Designing a nanobody against a CGNR zinc finger protein

A glutamate marks this site, sitting on a short strand just ahead of a cysteine-bearing loop, with helices close by. It belongs to our target, a zinc finger CGNR domain-containing protein from Actinomycetes. Every structure here is computed, and each effect reflects how a prediction model rates the interface, with nothing measured.

Target sequence: MSFAFVSGDLALDFLGTLKWRDGDQEELLSSPRDLASWALQAGVMTEPPRLSAAQFTALVELRESVYRLVKGTLAGSGWPEEDLRRVNSYADAPAPSFTLTDTGVRRHGTARSLGGEIARAAAELLSRRDELVIRECGRDDCTRIFIDRSRTGNRRWCDMEECGNRIKAAQYRARRRAQ

Starting nanobody: QVQLVESGGGLVQAGGSLRLSCAVSGRTSRVYTAGWFRQAPGKEREFVAGINWNSGRTYVADSAKGRFTISRDNAKNSVYLQMDSLKPEDTALYYCAAGNFYSGRISGSPEAYDYWGQGTQVTVSS

In silico complex, binder last:
């Protein structure tokens, strides 16, 4: 199992932990341990947070609340009040602690501080939405959302290896069959 | 998959008007931006106007400001380009385009758009 950090935003990367949302969904966060691993790989923390089953479930709910807020922004369907309250509640949480050591900076915290970092990233993204190009992946079955920072606004795939190359390979095979 | 079908092109006298329509079908829930481009013979495809599907915010190229208006009808999944005060230099093949992106300032780059129609010819006679 491998997390992808291709969206250019912490909150959008978190949304990507549920893949293929409109189809045969693949949940990458199967346990509290998976979410702790995500927090490390995302760089939110340098030590794995302790997450109870209840805290894990609540953070997955936060992911889905952020997803609905982002989609509502893109689609113009508004922000469900419950989802906005959930994000704002987490955004009020303290940041992870920073400790400078002779081997570098240690970042450590709780389930609340992890949710706080995600929620604050989501709030920043949504507040600045008109300054960004926010795109859904060009592969029809992929539902990953990313910030397109390319010079001409022409990045079509969330990840060239997973989505871009798959489309190009399928198009190549289709052309060969037609010949 | 999203399909775009343009209509409304034709021959018109200079100073006249035309209204182009673009019917959008398929997986329209991922269409956040639509626009019109045009291409005259021997020239590059150029941006004419764009619209955010949900907010209705519009952007019109300098060459078309004050003469062309882009609009949408969400109930009909359609995008329109009202072209007034037409000039011979407006003669071109007009393309509807759509994209899976949201932006506060709509891109004038054809490479940003995911879906394209086949085009409708507009010919303005002097």
């Amino acid at each position: 199992m491998s997390f992808a950090f291709v969206s250019g935003d912490l909150a959008l990367d978190f949304l990507g932990t549920l893949k293929w949302r409109d189809g045969d969904q693949e949940e990458l966060l199967s346990s509290p341990r998976d979410l702790a691993s995500w927090a490390l790989q995302a760089g939110v923390m340098t030590e794995p947070p302790r997450l109870s089953a209840a805290q894990f479930t609540a953070l997955v709910e936060l992911r889905e609340s952020v997803y609905r807020l982002v989609k509502g922004t893109l689609a113009g369907s508004g922000w469900p009040e419950e989802d906005l309250r959930r994000v704002n509640s987490y955004a009020d949480a303290p940041a992870p602690s920073f400790t400078l050591t002779d081997t570098g900076v240690r970042r450590h915290g709780t389930a609340r501080s992890l949710g706080g970092e995600i929620a604050r990233a989501a709030a920043e993204l949504l507040s600045r939405r008109d300054e960004l190009v926010i795109r859904e992946c060009g592969r029809d079955d992929c539902t990953r959302i990313f910030i397109d920072r390319s010079r001409t606004g022409n990045r079509r795939w969330c990840d060239m290896e997973e989505c871009g190359n798959r489309i190009k390979a399928a198009q190549y095979r289709a052309r060969r069959r037609a010949q | 998959q999203v399909q775009l079908v343009e209509s409304g092109g034709g021959l018109v006298q200079a100073g006249g008007s035309l209204r182009l329509s673009c019917a959008v079908s398929g997986r329209t829930s991922r269409v956040y931006t639509a626009g019109w481009f045009r291409q005259a013979p021997g020239k590059e495809r150029e941006f004419v106007a764009g619209i955010n599907w949900n907010s209705g915010r519009t952007y019109v190229a300098d060459s078309a400001k004050g003469r062309f208006t882009i609009s949408r009808d969400n109930a009909k999944n359609s995008v329109y380009l009202q072209m007034d005060s037409l000039k011979p230099e407006d003669t071109a093949l007009y393309y509807c385009a759509a994209g899976n992106f949201y932006s506060g300032r709509i891109s004038g780059s054809p490479e940003a758009y995911d879906y394209w129609g086949q085009g409708t010819q507009v010919t303005v006679s002097s």

Positions are numbered sequentially along each chain, without an antibody numbering scheme. The binder's CDR1 meets that glutamate, target E136, and the loop after it. CDR2 lies near target A75, G76 and D130, while CDR3 runs along the strand from I134 to E136. Each round mutates the binder, starting from the baseline, the best design so far.

Round 1. What do R30->K in CDR1 and A112->H in CDR3 do together? Result: Predicted binding is improved, and both join the baseline. K30 lacks the arginine's salt bridge to target E136 but still hydrogen bonds to the loop backbone, now at C137, R139 and C142. H112 keeps a backbone hydrogen bond to target R135 and adds packing on G153. Either mutation could account for the gain.

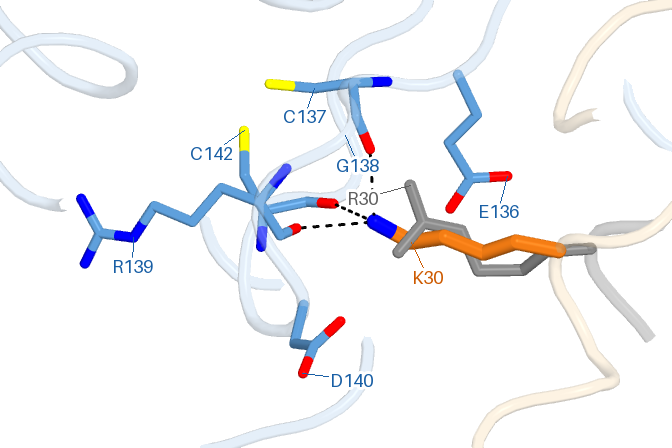
R30->K beside target E136, C137, R139 and C142, with the old side chain gray, the new one orange and target residues blue. Here and below, any dashes link polar atoms that lie close in one sampled model; the text goes by what most predictions agree on, which may be fewer bonds.

Round 2. How does CDR3 respond to N100->D, Y102->S and D114->S? Result: The modelled interface deteriorates sharply, and no pose can be trusted. Serine can replace neither the ring of Y102, which rests on target T73, L74 and R129, nor the charge of D114, which pairs with R135 and R156. D100 also puts an acid near target E136. Any of these may contribute.

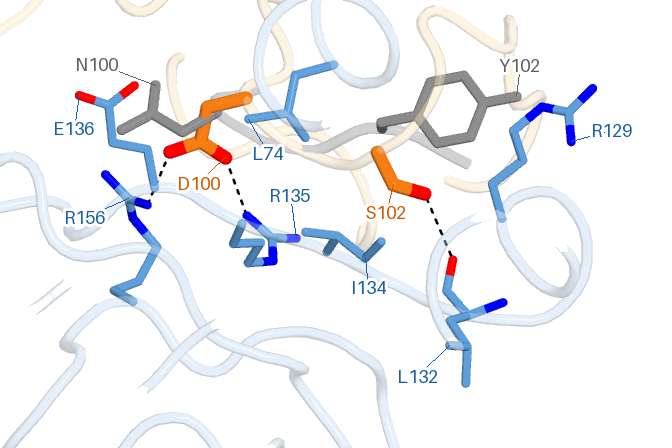
Y102->S and N100->D with target L74, R129, I134 and E136.

Round 3. What follows from S103->K in CDR3? Result: This is a better predicted binder and becomes the baseline. The serine only grazes target L132, whereas the longer lysine lies against E131 and V133. Binder G104 and R105 gain backbone hydrogen bonds to target R129 and D130, and R57 gains a salt bridge to D130. Some contacts go, including the bond from binder Y102 to D130, but the lysine seems to settle CDR3 against this acidic stretch.

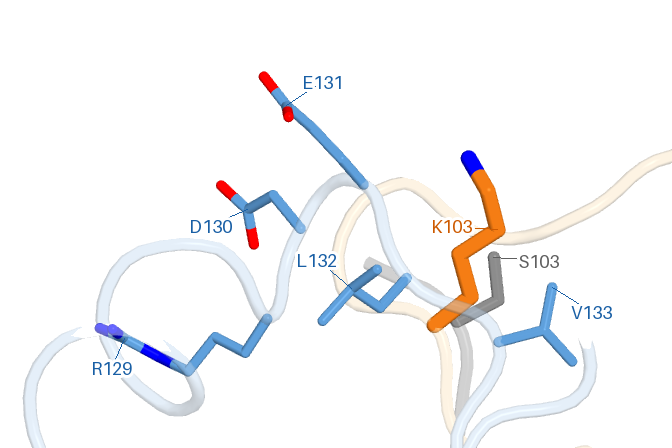
S103->K beside target D130, E131 and V133.

Round 4. How does CDR2 take W53->R with N54->V? Result: Predicted binding is greatly reduced. Neither side chain at 53 holds a steady contact, and V54 touches target A75 as the asparagine does. The losses lie elsewhere, in the links from binder R57, K103 and G104 to target D130, E131 and R129. The local contacts do not explain why.

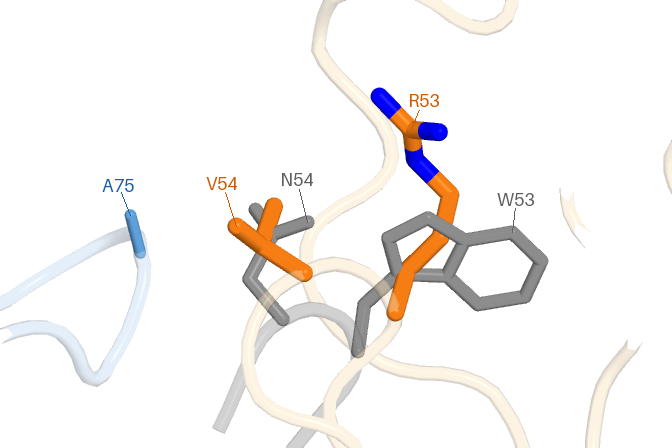
N54->V and W53->R near target A75.

Round 5. Suppose we combine S55->K in CDR2 with F101->I and Y102->V in CDR3? Result: The variant is a far poorer predicted binder, with no reliable placement. Binder S55 only brushes target G76, but F101 covers V133 and R135, and Y102 lies on the neighbouring helices. Swapping two broad rings for smaller branched side chains is the likelier cause, though nothing is isolated.

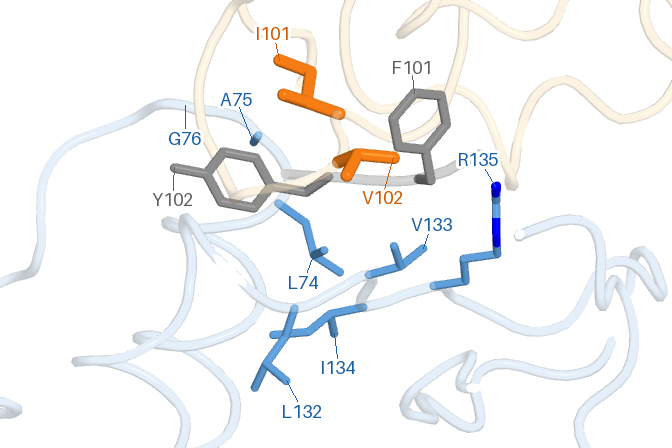
Y102->V and F101->I with target L74, V133, I134 and R135.

Round 6. What happens with R57->Q alone in CDR2? Result: The modelled interface deteriorates badly. Neutral glutamine cannot form the arginine's salt bridge with target D130 and finds no lasting partner. Binder K103, G104 and R105 also lose contacts with target R129 to E131, suggesting that this charge pair helps hold CDR3 in place.

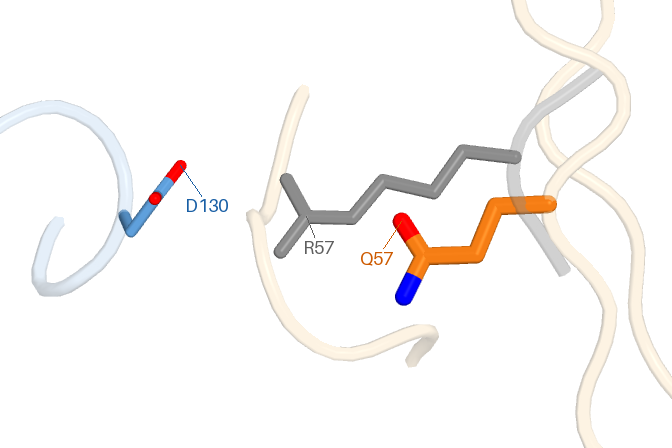
R57->Q near target D130.

Round 7. And N54->R and R57->P in CDR2, with G104->A in CDR3? Result: Predicted binding is much reduced. R54 still rests on target A75, but proline gives up the D130 salt bridge. A104 touches target D130 while losing the glycine's backbone bond to R129. Given round 6, removing R57 could be enough to explain this.

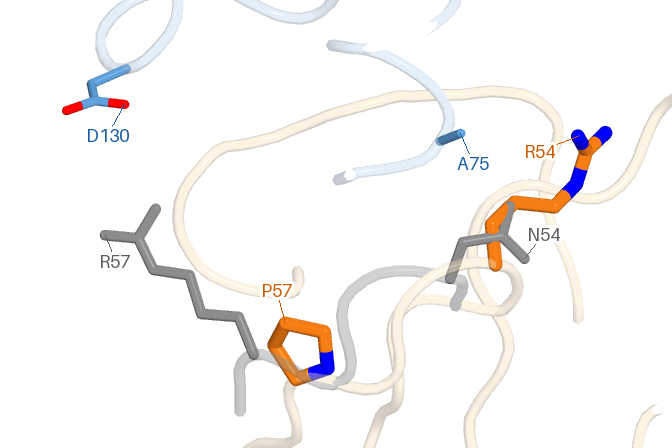
N54->R and R57->P with target A75 and D130.

Round 8. What does N54->V do by itself? Result: It makes a much poorer predicted binder. Valine keeps the contact with target A75 and adds G76, yet binder K103, G104 and R105 lose contacts with target R129 to E131. Perhaps the branched, nonpolar side chain changes how CDR2 sits. This mutation alone could account for round 4.

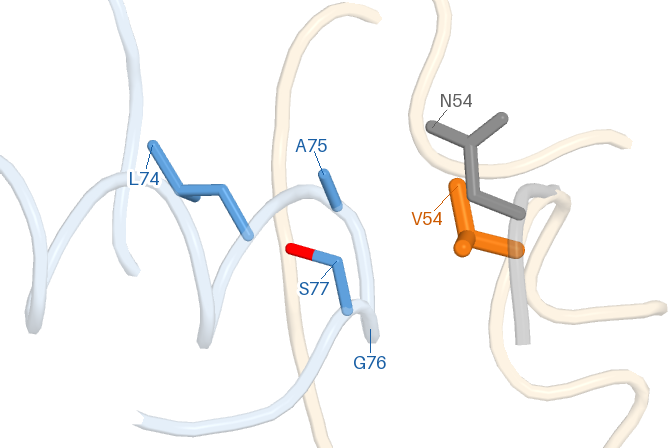
N54->V beside target A75 and G76.

Round 9. What about Y32->G in CDR1? Result: Predicted binding is sharply reduced, and the pose becomes uncertain. The tyrosine lies on target L74 and hydrogen bonds to K71 and E136, linking helix and strand. Glycine offers neither ring nor hydroxyl, so an anchor is probably lost.

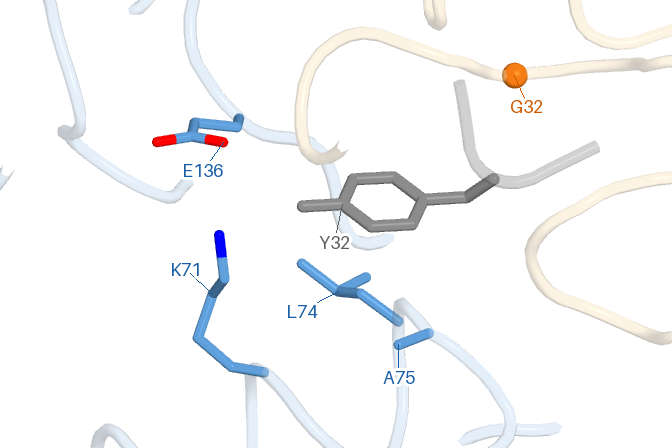
Y32->G with target K71, L74 and E136.

Round 10. How do W53->R, S55->R and T58->S fare together in CDR2? Result: The modelled interface improves, and all three enter the baseline. R53 reaches target A75, where the tryptophan has no steady contact. Binder Y32 also gains A75, while N54 leaves it. R55 and S58 make no lasting target contact. The long arginine at 53 may fit this helix end better, but the credit cannot be divided.

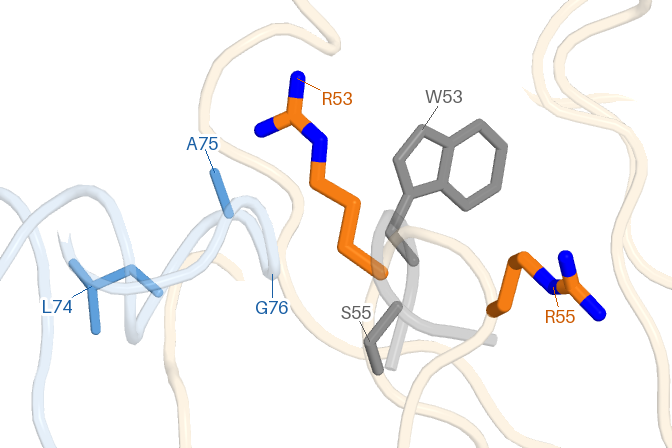
W53->R and S55->R near target L74, A75 and G76.

Round 11. What comes of G104->N and E111->Y in CDR3? Result: This is a far poorer predicted binder, without a dependable pose. G104 bonds through its backbone to target R129, and E111 only skims R135 and T152 to N154. Asparagine may restrict a bend that glycine allows, or the tyrosine may crowd the target loop.

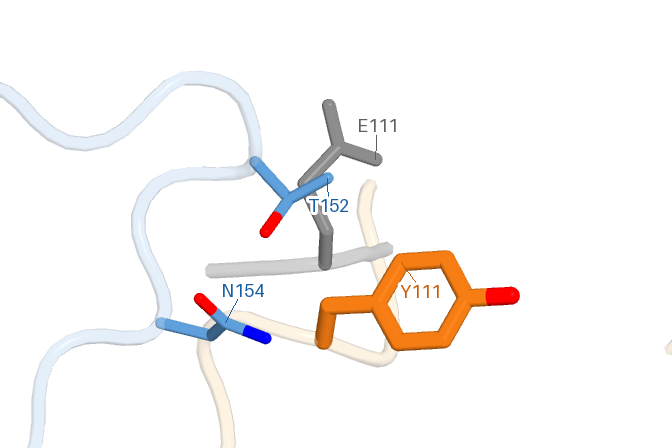
E111->Y near target T152 and N154.

Round 12. Where do N54->F in CDR2 and F101->Y and R105->T in CDR3 take us? Result: The modelled interface deteriorates markedly. F54 moves onto target R129, giving up the asparagine's hydrogen bond to the G76 backbone. T105 loses the arginine's backbone bond to target D130 and its salt bridge to E131. Y101 still covers target V133 and R135, so the lost polar links are the more visible suspects.

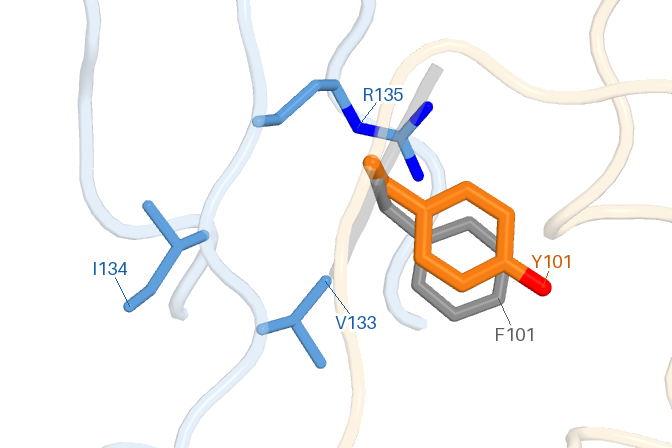
F101->Y beside target V133, I134 and R135.

Round 13. What does F101->R do alone? Result: Predicted binding is greatly reduced, with no convincing pose. The phenylalanine lies across target V133 and R135. Arginine replaces that flat nonpolar face with a positive charge beside another, which probably suits the patch poorly.

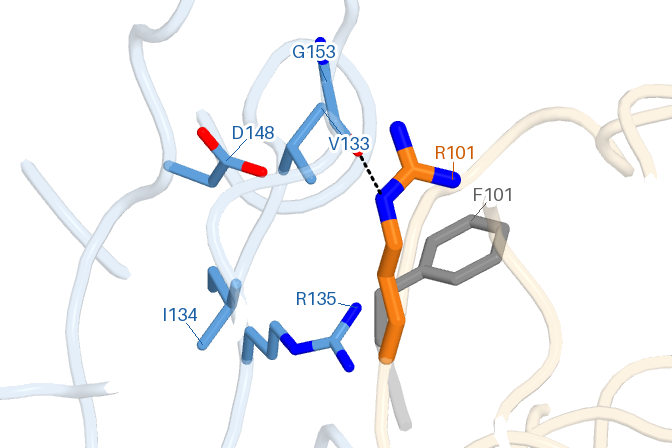
F101->R with target V133, I134 and R135.

Round 14. And next door, Y102->K? Result: The modelled interface deteriorates severely, leaving the placement in doubt. Y102 fits against target T73, L74 and R129 while its backbone pairs with I134. A thin, charged lysine presumably cannot fill that space, in keeping with the serine and valine variants.

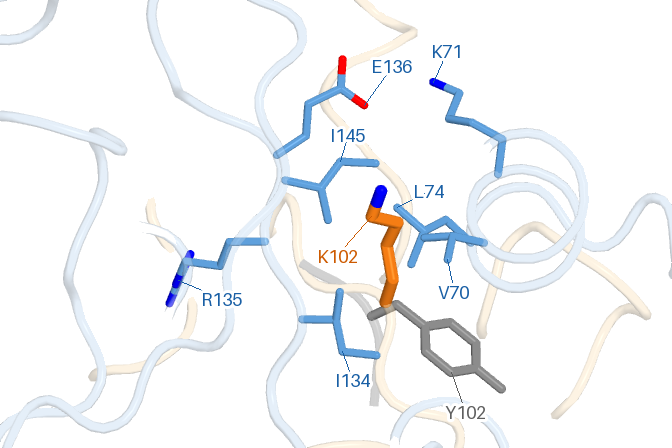
Y102->K laid onto the earlier design's pose, with target K71, L74, I134 and E136.

Round 15. What happens with F101->L? Result: Leucine gives a much poorer predicted binder. It still touches target V133 and R135, but binder Y102, K103 and G104 lose contacts with T73, E131 and R129, respectively. Greasiness alone seems insufficient, and the ring's shape may position the rest of CDR3.

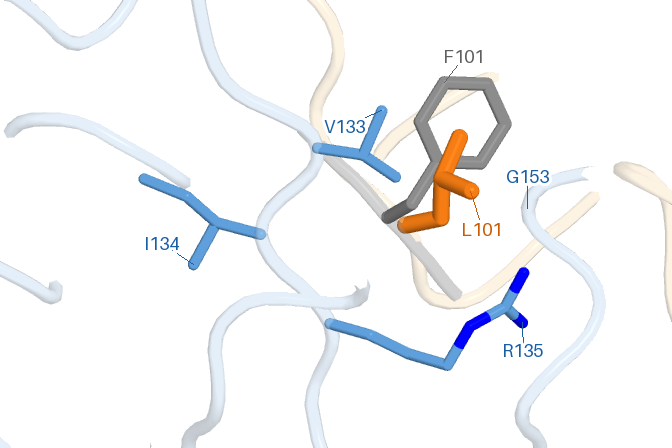
F101->L beside target V133 and R135.

Round 16. How about R27->N in CDR1, with G104->D and E111->N in CDR3? Result: Predicted binding is strongly reduced, and the pose shifts. N27 loses the salt bridge to target D140, and N111 has no steady partner. D104 pairs with target R135 in place of the backbone bond to R129, while binder R57, K103 and R105 lose links to D130 and E131. The new charge pair may draw CDR3 out of position.

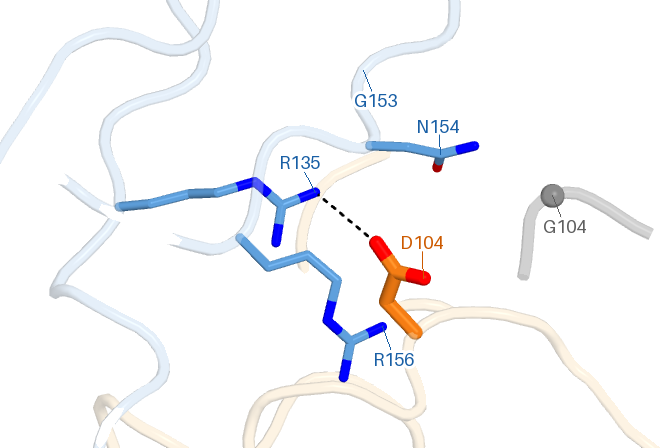
G104->D near target R135 and R156, with the old binder laid onto the new pose.

Round 17. What do K103->S and H112->M do in CDR3? Result: Predicted binding is essentially unchanged, and the baseline stays. Serine gives up the lysine's packing on target E131 and V133. M112 keeps the histidine's contacts with target R135 and G153 and also reaches V133, which may offset that loss.

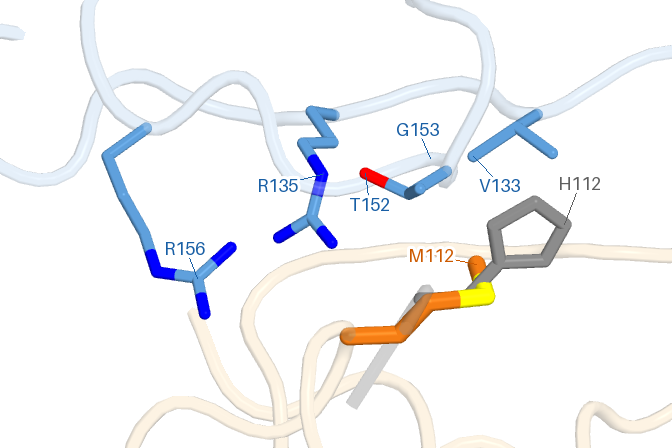
H112->M with target V133, R135 and G153.

The best design comes from round 10 and carries R30->K, W53->R, S55->R, T58->S, S103->K and A112->H. It is a far better predicted binder than the start, with a confidently modelled interface.

Final sequence: QVQLVESGGGLVQAGGSLRLSCAVSGRTSKVYTAGWFRQAPGKEREFVAGINRNRGRSYVADSAKGRFTISRDNAKNSVYLQMDSLKPEDTALYYCAAGNFYKGRISGSPEHYDYWGQGTQVTVSS

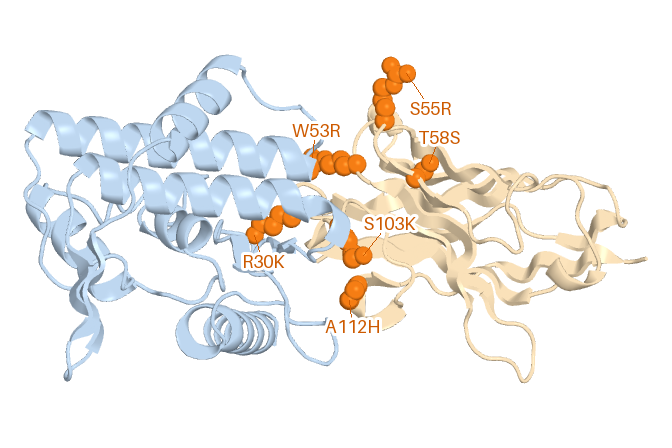
The final complex, with the target pale blue, the binder pale orange and side chains that differ from the start as orange spheres.

What does this target want? The predictions favor three aromatic anchors on the binder: Y32 between target L74 and E136, F101 across V133 and R135, and Y102 against T73, L74 and R129. They also favor complementary charges, most clearly binder R57 against target D130. Binder R27, R105 and D114 pair with target D140, E131 and R135/R156, though none is tested alone. Lysine helps at binder 103, and longer side chains at 53 and 112 accompany gains.

The predictions argue against shrinking the anchors or making them charged, neutralizing binder R57, or putting valine in place of N54. Glycine looks safest at binder 104, although every replacement comes with other mutations. Above all, they favor keeping CDR3 seated along target R129 to E136, since a mutation can keep its own contacts while its neighbours lose theirs.